Student: The target is PurS, a subunit of phosphoribosylformylglycinamidine synthase from Chloroflexota: MELNMQIKANIYISLKPSVSDPQGLTISQSLQQLGFNGINSVRAGKYIEVTIESPSMKYAEDEINQMCEKLLANPIIEHYKFDLIASD

The starting nanobody, numbered sequentially along its chain, is: EVQLVESGGGLVQPGGSLRLSCAASGFPFNEYYMSWVRQAPGKGLEWVSYISSYGSQINYADSVKGRFTISRDNSKNTLYLQMNSLRAEDTASYYCARENVPLWAFDVWGQGTLVTVSS

Modelled complex:
């Protein structure tokens, strides 16, 4: 018997605070050239959506966490968090 | 009403242990990352640890790694922080916080519980 639910993971990945972000620095400089004053910093990151079938939210959390650790994020320079939404 | 209520703080000697609890009510606790954040007297906020909704992802500030353990019991809507090998620099008010993951921010805070580590 297979009792699966469809789960969408919204995954938010960004560079660790101590890591330099050349993309963010370039965006900040361009925004200042466009006249946006008062910018203190810009940090760029990734947003990934993964849809899976899973027997529970707990199993899905573990699986998504493993995907992030093994592929979706670089654990040396990035951190991540995610929301799980069941859609069945 | 959404609430977080911390307890378990007190006075402890260096090297001692304390276990903090945070009782959550008014929201689906098992859907949120939860954090502990502390504030030493006269200082800014320092993030201590977070735990994902079901505990698959746990992280600590370097200053507490190996000494503190975060946990949660979703059946009791309770977050815990086991603090071992306490030091004077751990003296702070400890706050339980609910995370808003898309915003990388904390949107609900408890009142805090005071931990004092002194000889």

Tutor: Every structure here, and every gain, loss or tie, is computed rather than measured.

Student: The binder's Trp104, in CDR3, rests against the target's Tyr12, His79, Tyr80 and Lys81. Is W104F something I'd regret ordering?

Tutor: Probably; predicted binding gets much worse, and no reliable pose emerges. The smaller ring may cover this strand surface too poorly in this design.

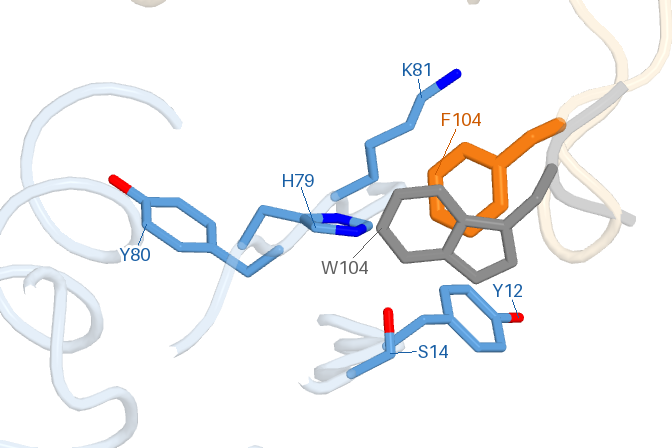
W104F near the target's Tyr12, His79, Tyr80 and Lys81, with the old side chain gray, the new one orange and target residues blue. Throughout, dashed lines are the polar contacts of just the one model drawn; the description keeps to bonds found in a majority of the models.

Student: Pro102, also in CDR3, touches the target's Tyr12. Which direction does affinity move with P102R?

Tutor: Upward, in the prediction, so this becomes the baseline. Arg102 still touches Tyr12, and the binder's Val101 loses contact with the target's Phe82. The contacts don't explain the gain.

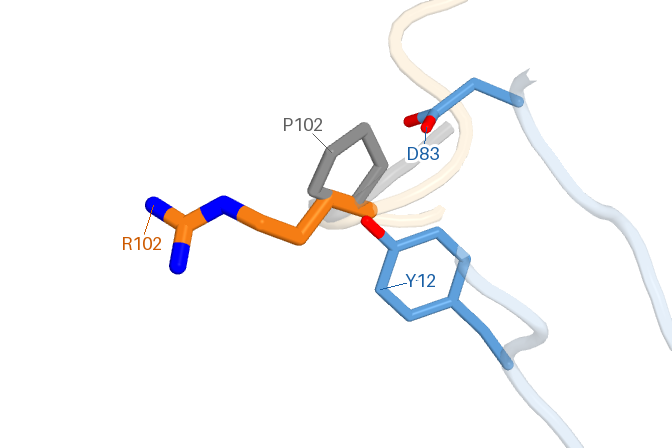
P102R beside the target's Tyr12 and Asp83.

Student: The binder's Tyr33 and Tyr50 flank the target's Lys81, and Tyr33 hydrogen-bonds to its Phe82 backbone. Ser52 and Gly55 in CDR2 hydrogen-bond to the target's Glu61. Is Y33R/Y50N/S52A/G55R harmful or helpful?

Tutor: Very harmful, the model suggests, with no trustworthy placement. Removing both rings around Lys81 and the hydroxyl facing Glu61 could disturb both sides of the site, though no single swap can be blamed.

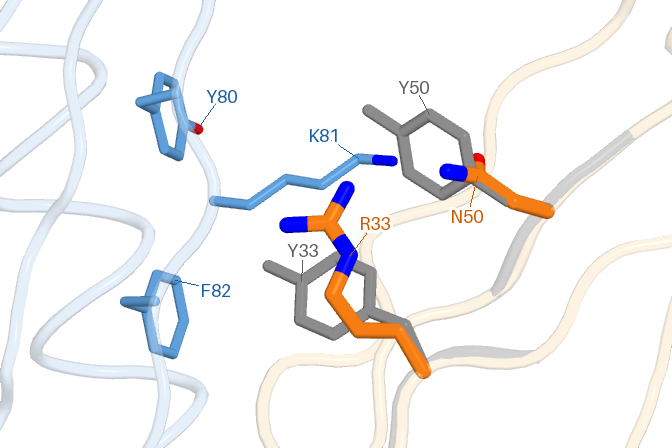
Y33R/Y50N, laid onto the baseline's pose, near the target's Tyr80, Lys81 and Phe82.

Student: In CDR2, Tyr54 lies against Met57, Lys58 and Glu61 of the target's helix. The binder's Gln57 touches the target's Tyr80 and hydrogen-bonds to its backbone. Is Y54F/Q57H an upgrade?

Tutor: Yes, a predicted upgrade, and both swaps join the baseline. Phe54 keeps the same contacts, while His57 packs against the target's Asn65 and Tyr80. Bridging helix and strand may outweigh the loss of the hydrogen bonds from Gln57 and Tyr33.

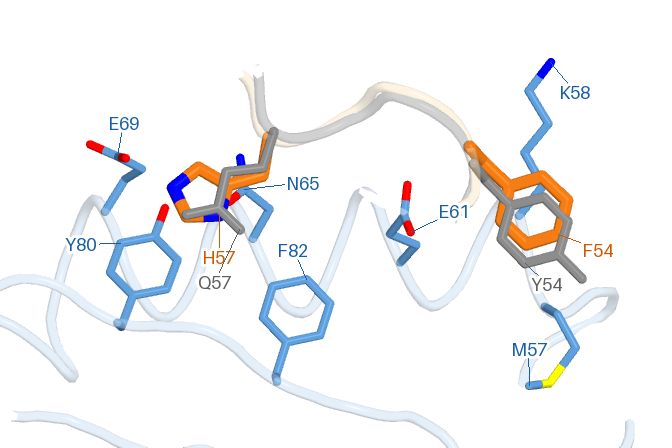
Y54F/Q57H among the target's Met57, Lys58, Glu61, Asn65 and Tyr80.

Student: Would I regret Y33Q/Y50W/F54R/W104D? It replaces the tyrosines around the target's Lys81, the ring on its helix and the tryptophan on its strands.

Tutor: Probably; expected binding falls sharply, and the pose is uncertain. Three aromatic side chains turn polar or charged at once, which likely strips away much of the packing.

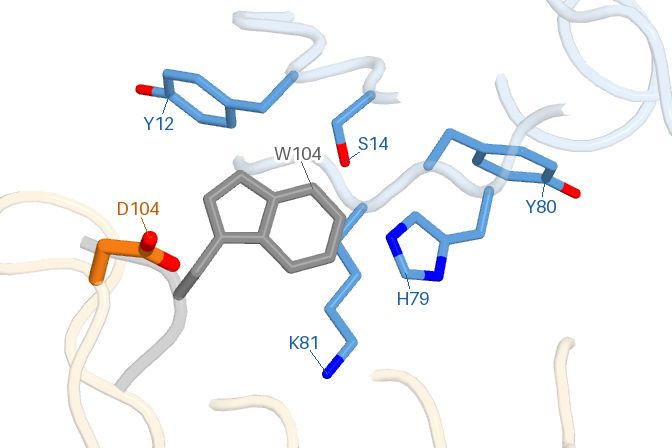
W104D, laid onto the baseline's pose, near the target's Tyr12, His79, Tyr80 and Lys81.

Student: The binder's Phe54 sits on the helix, and Val101 touches the target's Tyr12, Lys81 and Asp83. Where does affinity go with F54Q/V101Y?

Tutor: Far downward, as modelled, without a dependable pose. Glutamine gives up the ring, and tyrosine may be too bulky at 101. Either could be responsible.

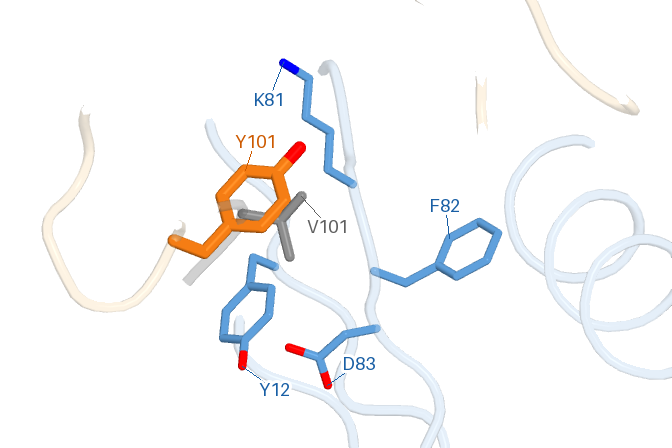
V101Y, laid onto the baseline's pose, near the target's Tyr12, Lys81 and Asp83.

Student: Pro28 in CDR1 has no steady contact, the backbones of Ser53 and Phe54 bond to the target's Glu61, and Arg102 touches its Tyr12. Does P28T/S53G/F54Y/R102A harm or help?

Tutor: Neither, by the prediction, so the baseline stays. The contacts persist, with even Ala102 reaching Tyr12. That hints that arginine's charge isn't essential there.

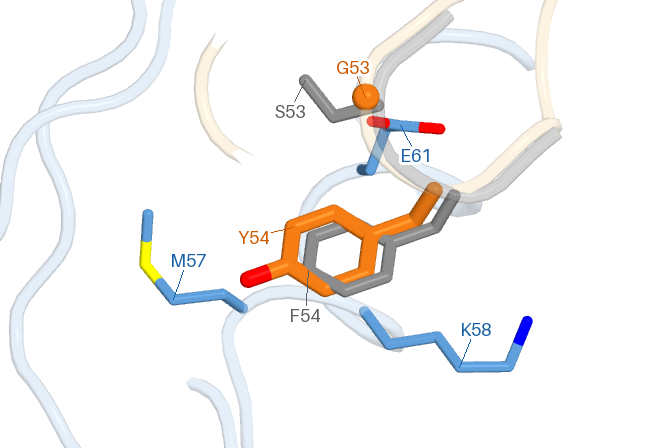
F54Y/S53G beside the target's Met57, Lys58 and Glu61.

Student: Ser53 bonds to the target's Glu61 through its backbone, and Trp104 covers the strands. Is S53V/W104F an upgrade?

Tutor: No, a predicted downgrade. Val53 keeps the backbone bond, and Phe104 touches the same target residues as tryptophan. The smaller ring may fit less snugly here, or branched valine may suit the loop poorly.

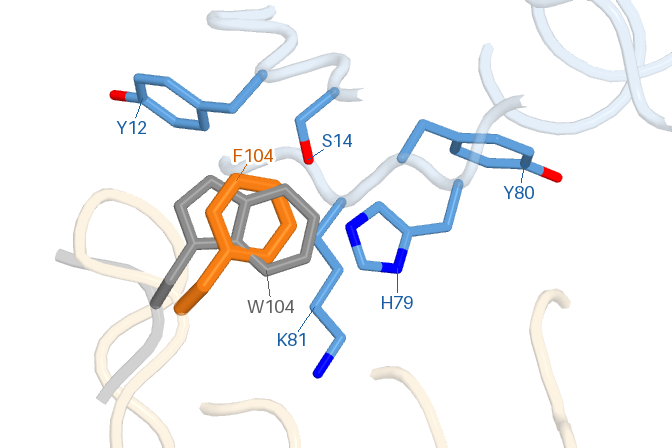
W104F against the target's Tyr12, His79, Tyr80 and Lys81.

Student: The binder's residues 53 to 56 all offer backbone hydrogen bonds to the target's Glu61. Ser56 adds a side-chain bond to it and also contacts Asp62 and Asn65. Would I regret ordering S53G/F54H/G55N/S56R?

Tutor: Probably; computed binding gets much worse. His54 gains a hydrogen bond to Glu61 and Arg56 forms a salt bridge with Asp62, but Arg56 also approaches the target's Lys58. That repulsion, or losing glycine's flexibility at 55, may outweigh the new bonds.

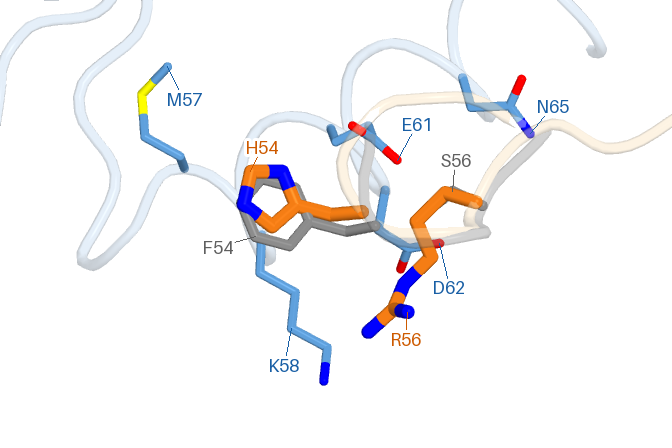
S56R/F54H beside the target's Lys58, Glu61, Asp62 and Asn65.

Student: Ser53 and Ser56 both bond to the target's Glu61, Val101 touches its Tyr12, Lys81 and Asp83, and Trp104 lies on the strands. Which way does affinity move with S53H/S56Y/V101A/W104F?

Tutor: Upward, the model says, and all four enter the baseline. His53 packs against the target's Glu61 and Phe82, hydrogen-bonding to the former's side chain and the latter's backbone. Tyr56 lies along Lys58, Glu61 and Asp62. Ala101 touches only Tyr12, while Phe104 adds the target's Ser14. Since W104F alone fared badly, its companions may compensate for it or let it settle differently.

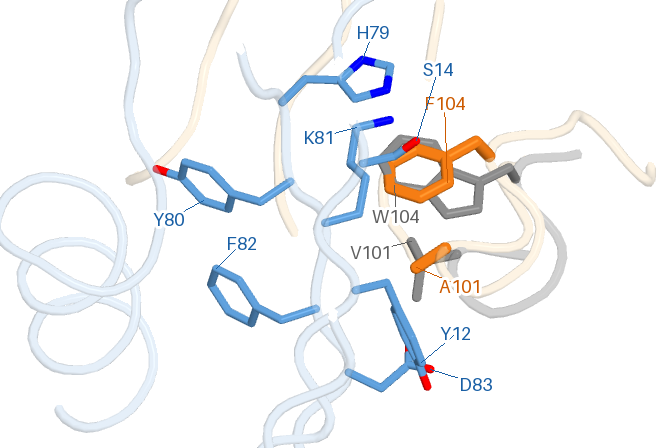
W104F/V101A near the target's Tyr12, Ser14, Lys81 and Asp83.

Student: Ser52 bonds to the target's Glu61, Tyr56 lies along its helix, and Arg102 and Phe104 share its Tyr12. Is S52E/Y56S/R102Q/F104Y harmful or helpful?

Tutor: Severely harmful in the prediction, which finds no convincing pose. One suspect is Glu52, whose negative charge would face Glu61, but the swaps aren't separated.

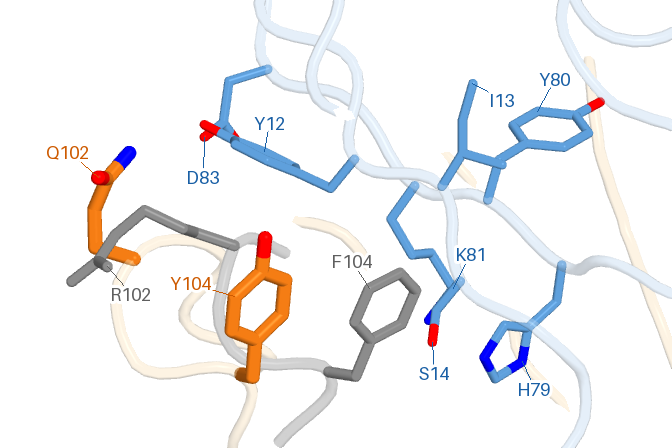
F104Y/R102Q, laid onto the baseline's pose, near the target's Tyr12, Ser14 and His79.

Student: Is F54W/Y56V/R102L/F104W an upgrade? It changes both rings on the target's helix and two CDR3 residues on its Tyr12.

Tutor: No, the model makes it a downgrade. Trp54 and Leu102 keep their contacts, but Val56 loses the target's Lys58 and the backbone bond to Asn65, and Trp104 misses Ser14. The binder's His57 also drops a hydrogen bond that it makes to the target's Tyr80 in the baseline. These small losses probably add up.

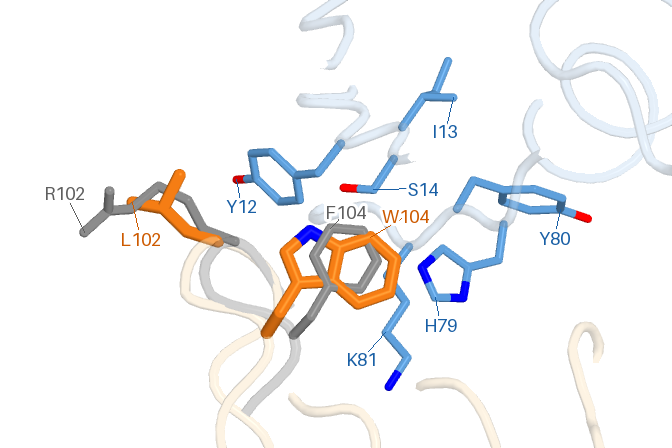
F104W/R102L near the target's Tyr12, Ser14, His79 and Tyr80.

Student: Glu31 in CDR1 makes no lasting contact, while Phe54 rests on the target's Met57, Lys58 and Glu61. Would I regret E31S/F54Y?

Tutor: Not really; predicted binding is about the same, and the baseline stands. Ser31 stays clear of the target, and Tyr54 packs as phenylalanine does.

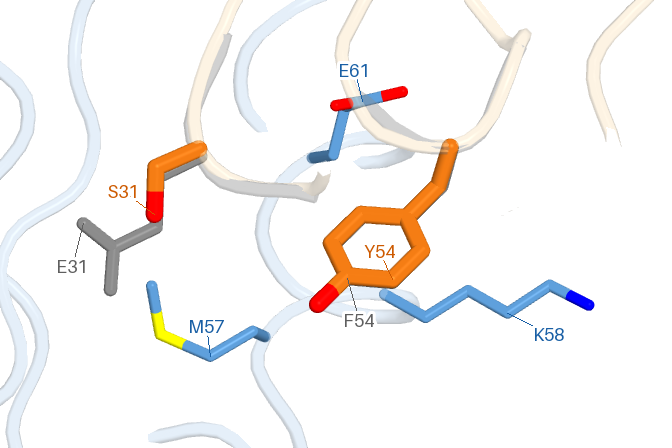
F54Y/E31S with the target's Met57, Lys58 and Glu61.

Student: His53 links the target's Glu61 and Phe82, with Phe54 beside it on the helix. Where does H53R/F54Y take affinity?

Tutor: Steeply downward, as computed, leaving no credible pose. Tyr54 is tolerated in other designs, so Arg53 is the likely cause. Its charge might seem to suit Glu61, but it may be too long to fit where histidine does.

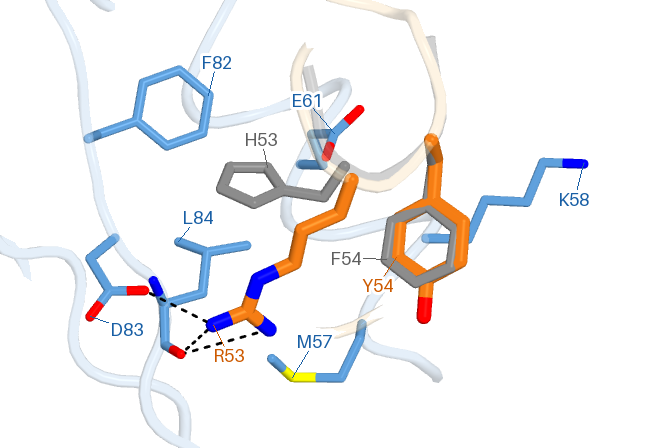
H53R/F54Y near the target's Lys58, Glu61 and Phe82.

Student: The binder's His57 touches the target's Asn65 and bonds to its Tyr80, and Ala101 touches its Tyr12. Does H57L/A101Y harm or help?

Tutor: It is predicted to do great harm, with the pose unresolved. Leucine's side chain cannot hydrogen-bond, and tyrosine at 101 again accompanies a large loss, which suggests crowding.

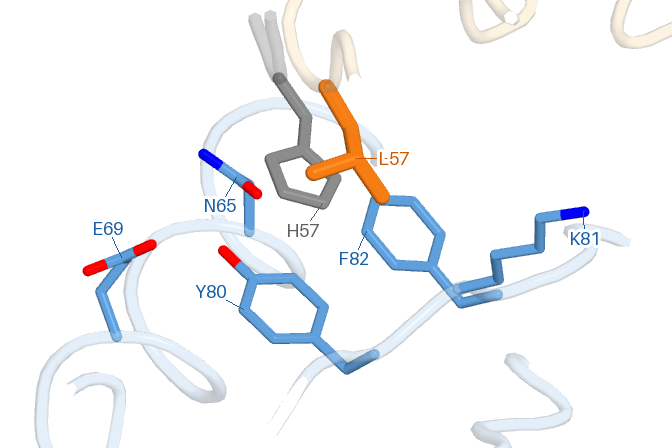
H57L near the target's Asn65 and Tyr80.

Student: Is F54Y alone an upgrade, with that ring resting on the target's Met57, Lys58 and Glu61?

Tutor: No, more of a predicted sidegrade, and Phe54 stays. The hydroxyl adds no contact. That suggests Q57H supplied the earlier gain from Y54F/Q57H, although the surrounding residues have changed since.

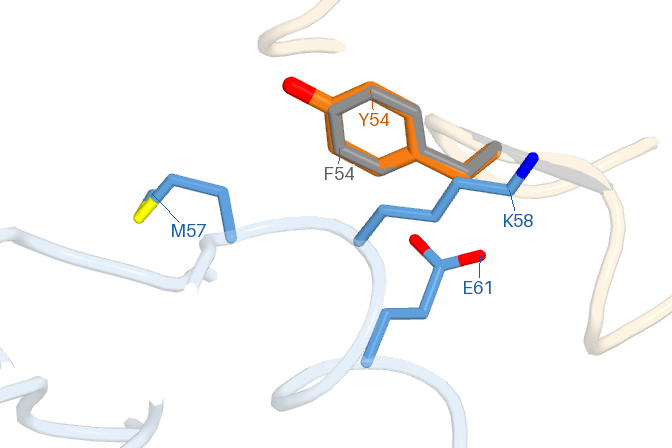
F54Y against the target's Met57, Lys58 and Glu61.

Student: Asn30 in CDR1 has no stable partner on the target, and Phe54 has its helix contacts. Would I regret N30D/F54Y?

Tutor: Not really; expected binding barely changes, so neither swap is kept. Tyr54 holds the same contacts, and Asp30 seems too far from the target for its charge to matter.

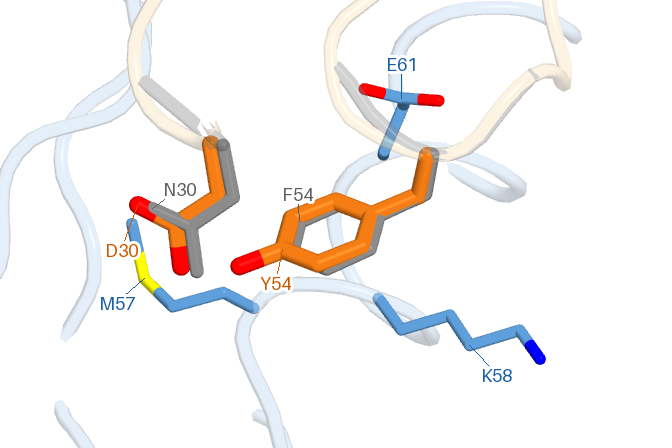
F54Y/N30D with the target's Met57, Lys58 and Glu61.

Student: Phe54 packs beside the target's Lys58, and Arg102 against its Tyr12. Which direction does affinity take with F54R/R102K?

Tutor: Far downward in the model, which cannot place the binder reliably. Lysine preserves the charge at 102, so I suspect Arg54, which gives up the ring and could repel Lys58.

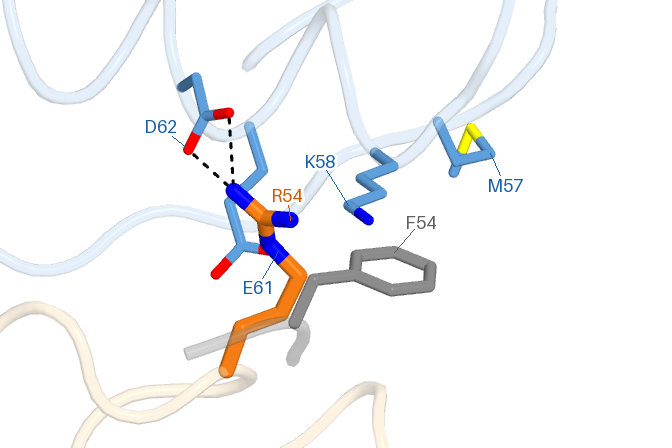
F54R near the target's Met57, Lys58, Glu61 and Asp62.

Student: Tyr32 in CDR1 doesn't steadily touch the target, whereas Phe54 lies on its helix. Is Y32H/F54Y harmful or helpful?

Tutor: Neither, judging by the prediction, and the baseline holds. His32 finds no partner, and Tyr54 again matches phenylalanine's contacts.

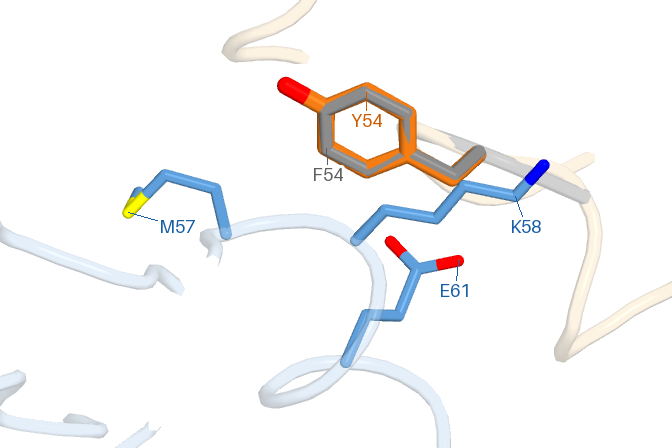
F54Y beside the target's Met57, Lys58 and Glu61.

Student: Which design comes out best overall?

Tutor: The one carrying S53H/Y54F/S56Y/Q57H/V101A/P102R/W104F. It is predicted to bind far better than the start, with a confidently modelled interface: EVQLVESGGGLVQPGGSLRLSCAASGFPFNEYYMSWVRQAPGKGLEWVSYISHFGYHINYADSVKGRFTISRDNSKNTLYLQMNSLRAEDTASYYCARENARLFAFDVWGQGTLVTVSS

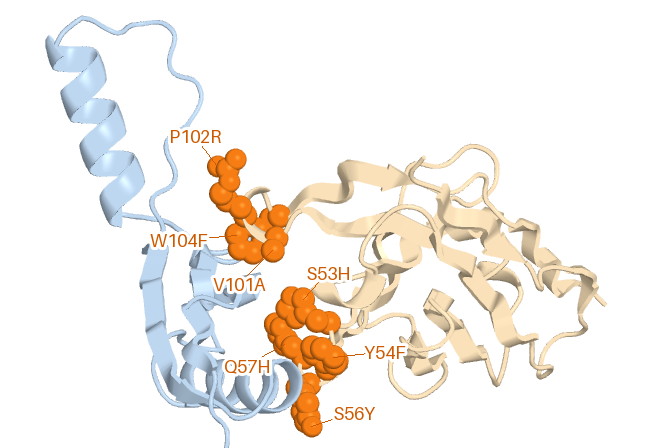
The whole final complex, with the target pale blue, the binder pale orange and side chains that differ from the start as orange spheres.

Student: What does this target want from a binder?

Tutor: The predictions favor gripping its helix and neighboring strands together. On the helix, the target's Glu61 is the hub, taking hydrogen bonds from the binder's Ser52 and the backbone of residues 53 to 56, including Gly55. The favored design has phenylalanine at 54, where tyrosine does equally well, tyrosine at 56, and histidines at 53 and 57 reaching across to the target's Phe82 and Tyr80.

On the strands, the target's Lys81 sits between the binder's Tyr33 and Tyr50 and forms a salt bridge with its Glu99. The target's Tyr12 meets a small residue at 101, arginine at the more forgiving 102, and a ring at 104, where phenylalanine is favored only alongside its companion swaps. Changes at the binder's 28 and 30 to 32 appear to matter little.

The predictions argue against stripping away the rings, adding bulk at 101, putting an acid at 52, or placing arginine anywhere from 53 to 56, where the helix offers Lys58 as well as its acids. Most of those warnings come from combined swaps, so they remain inferences.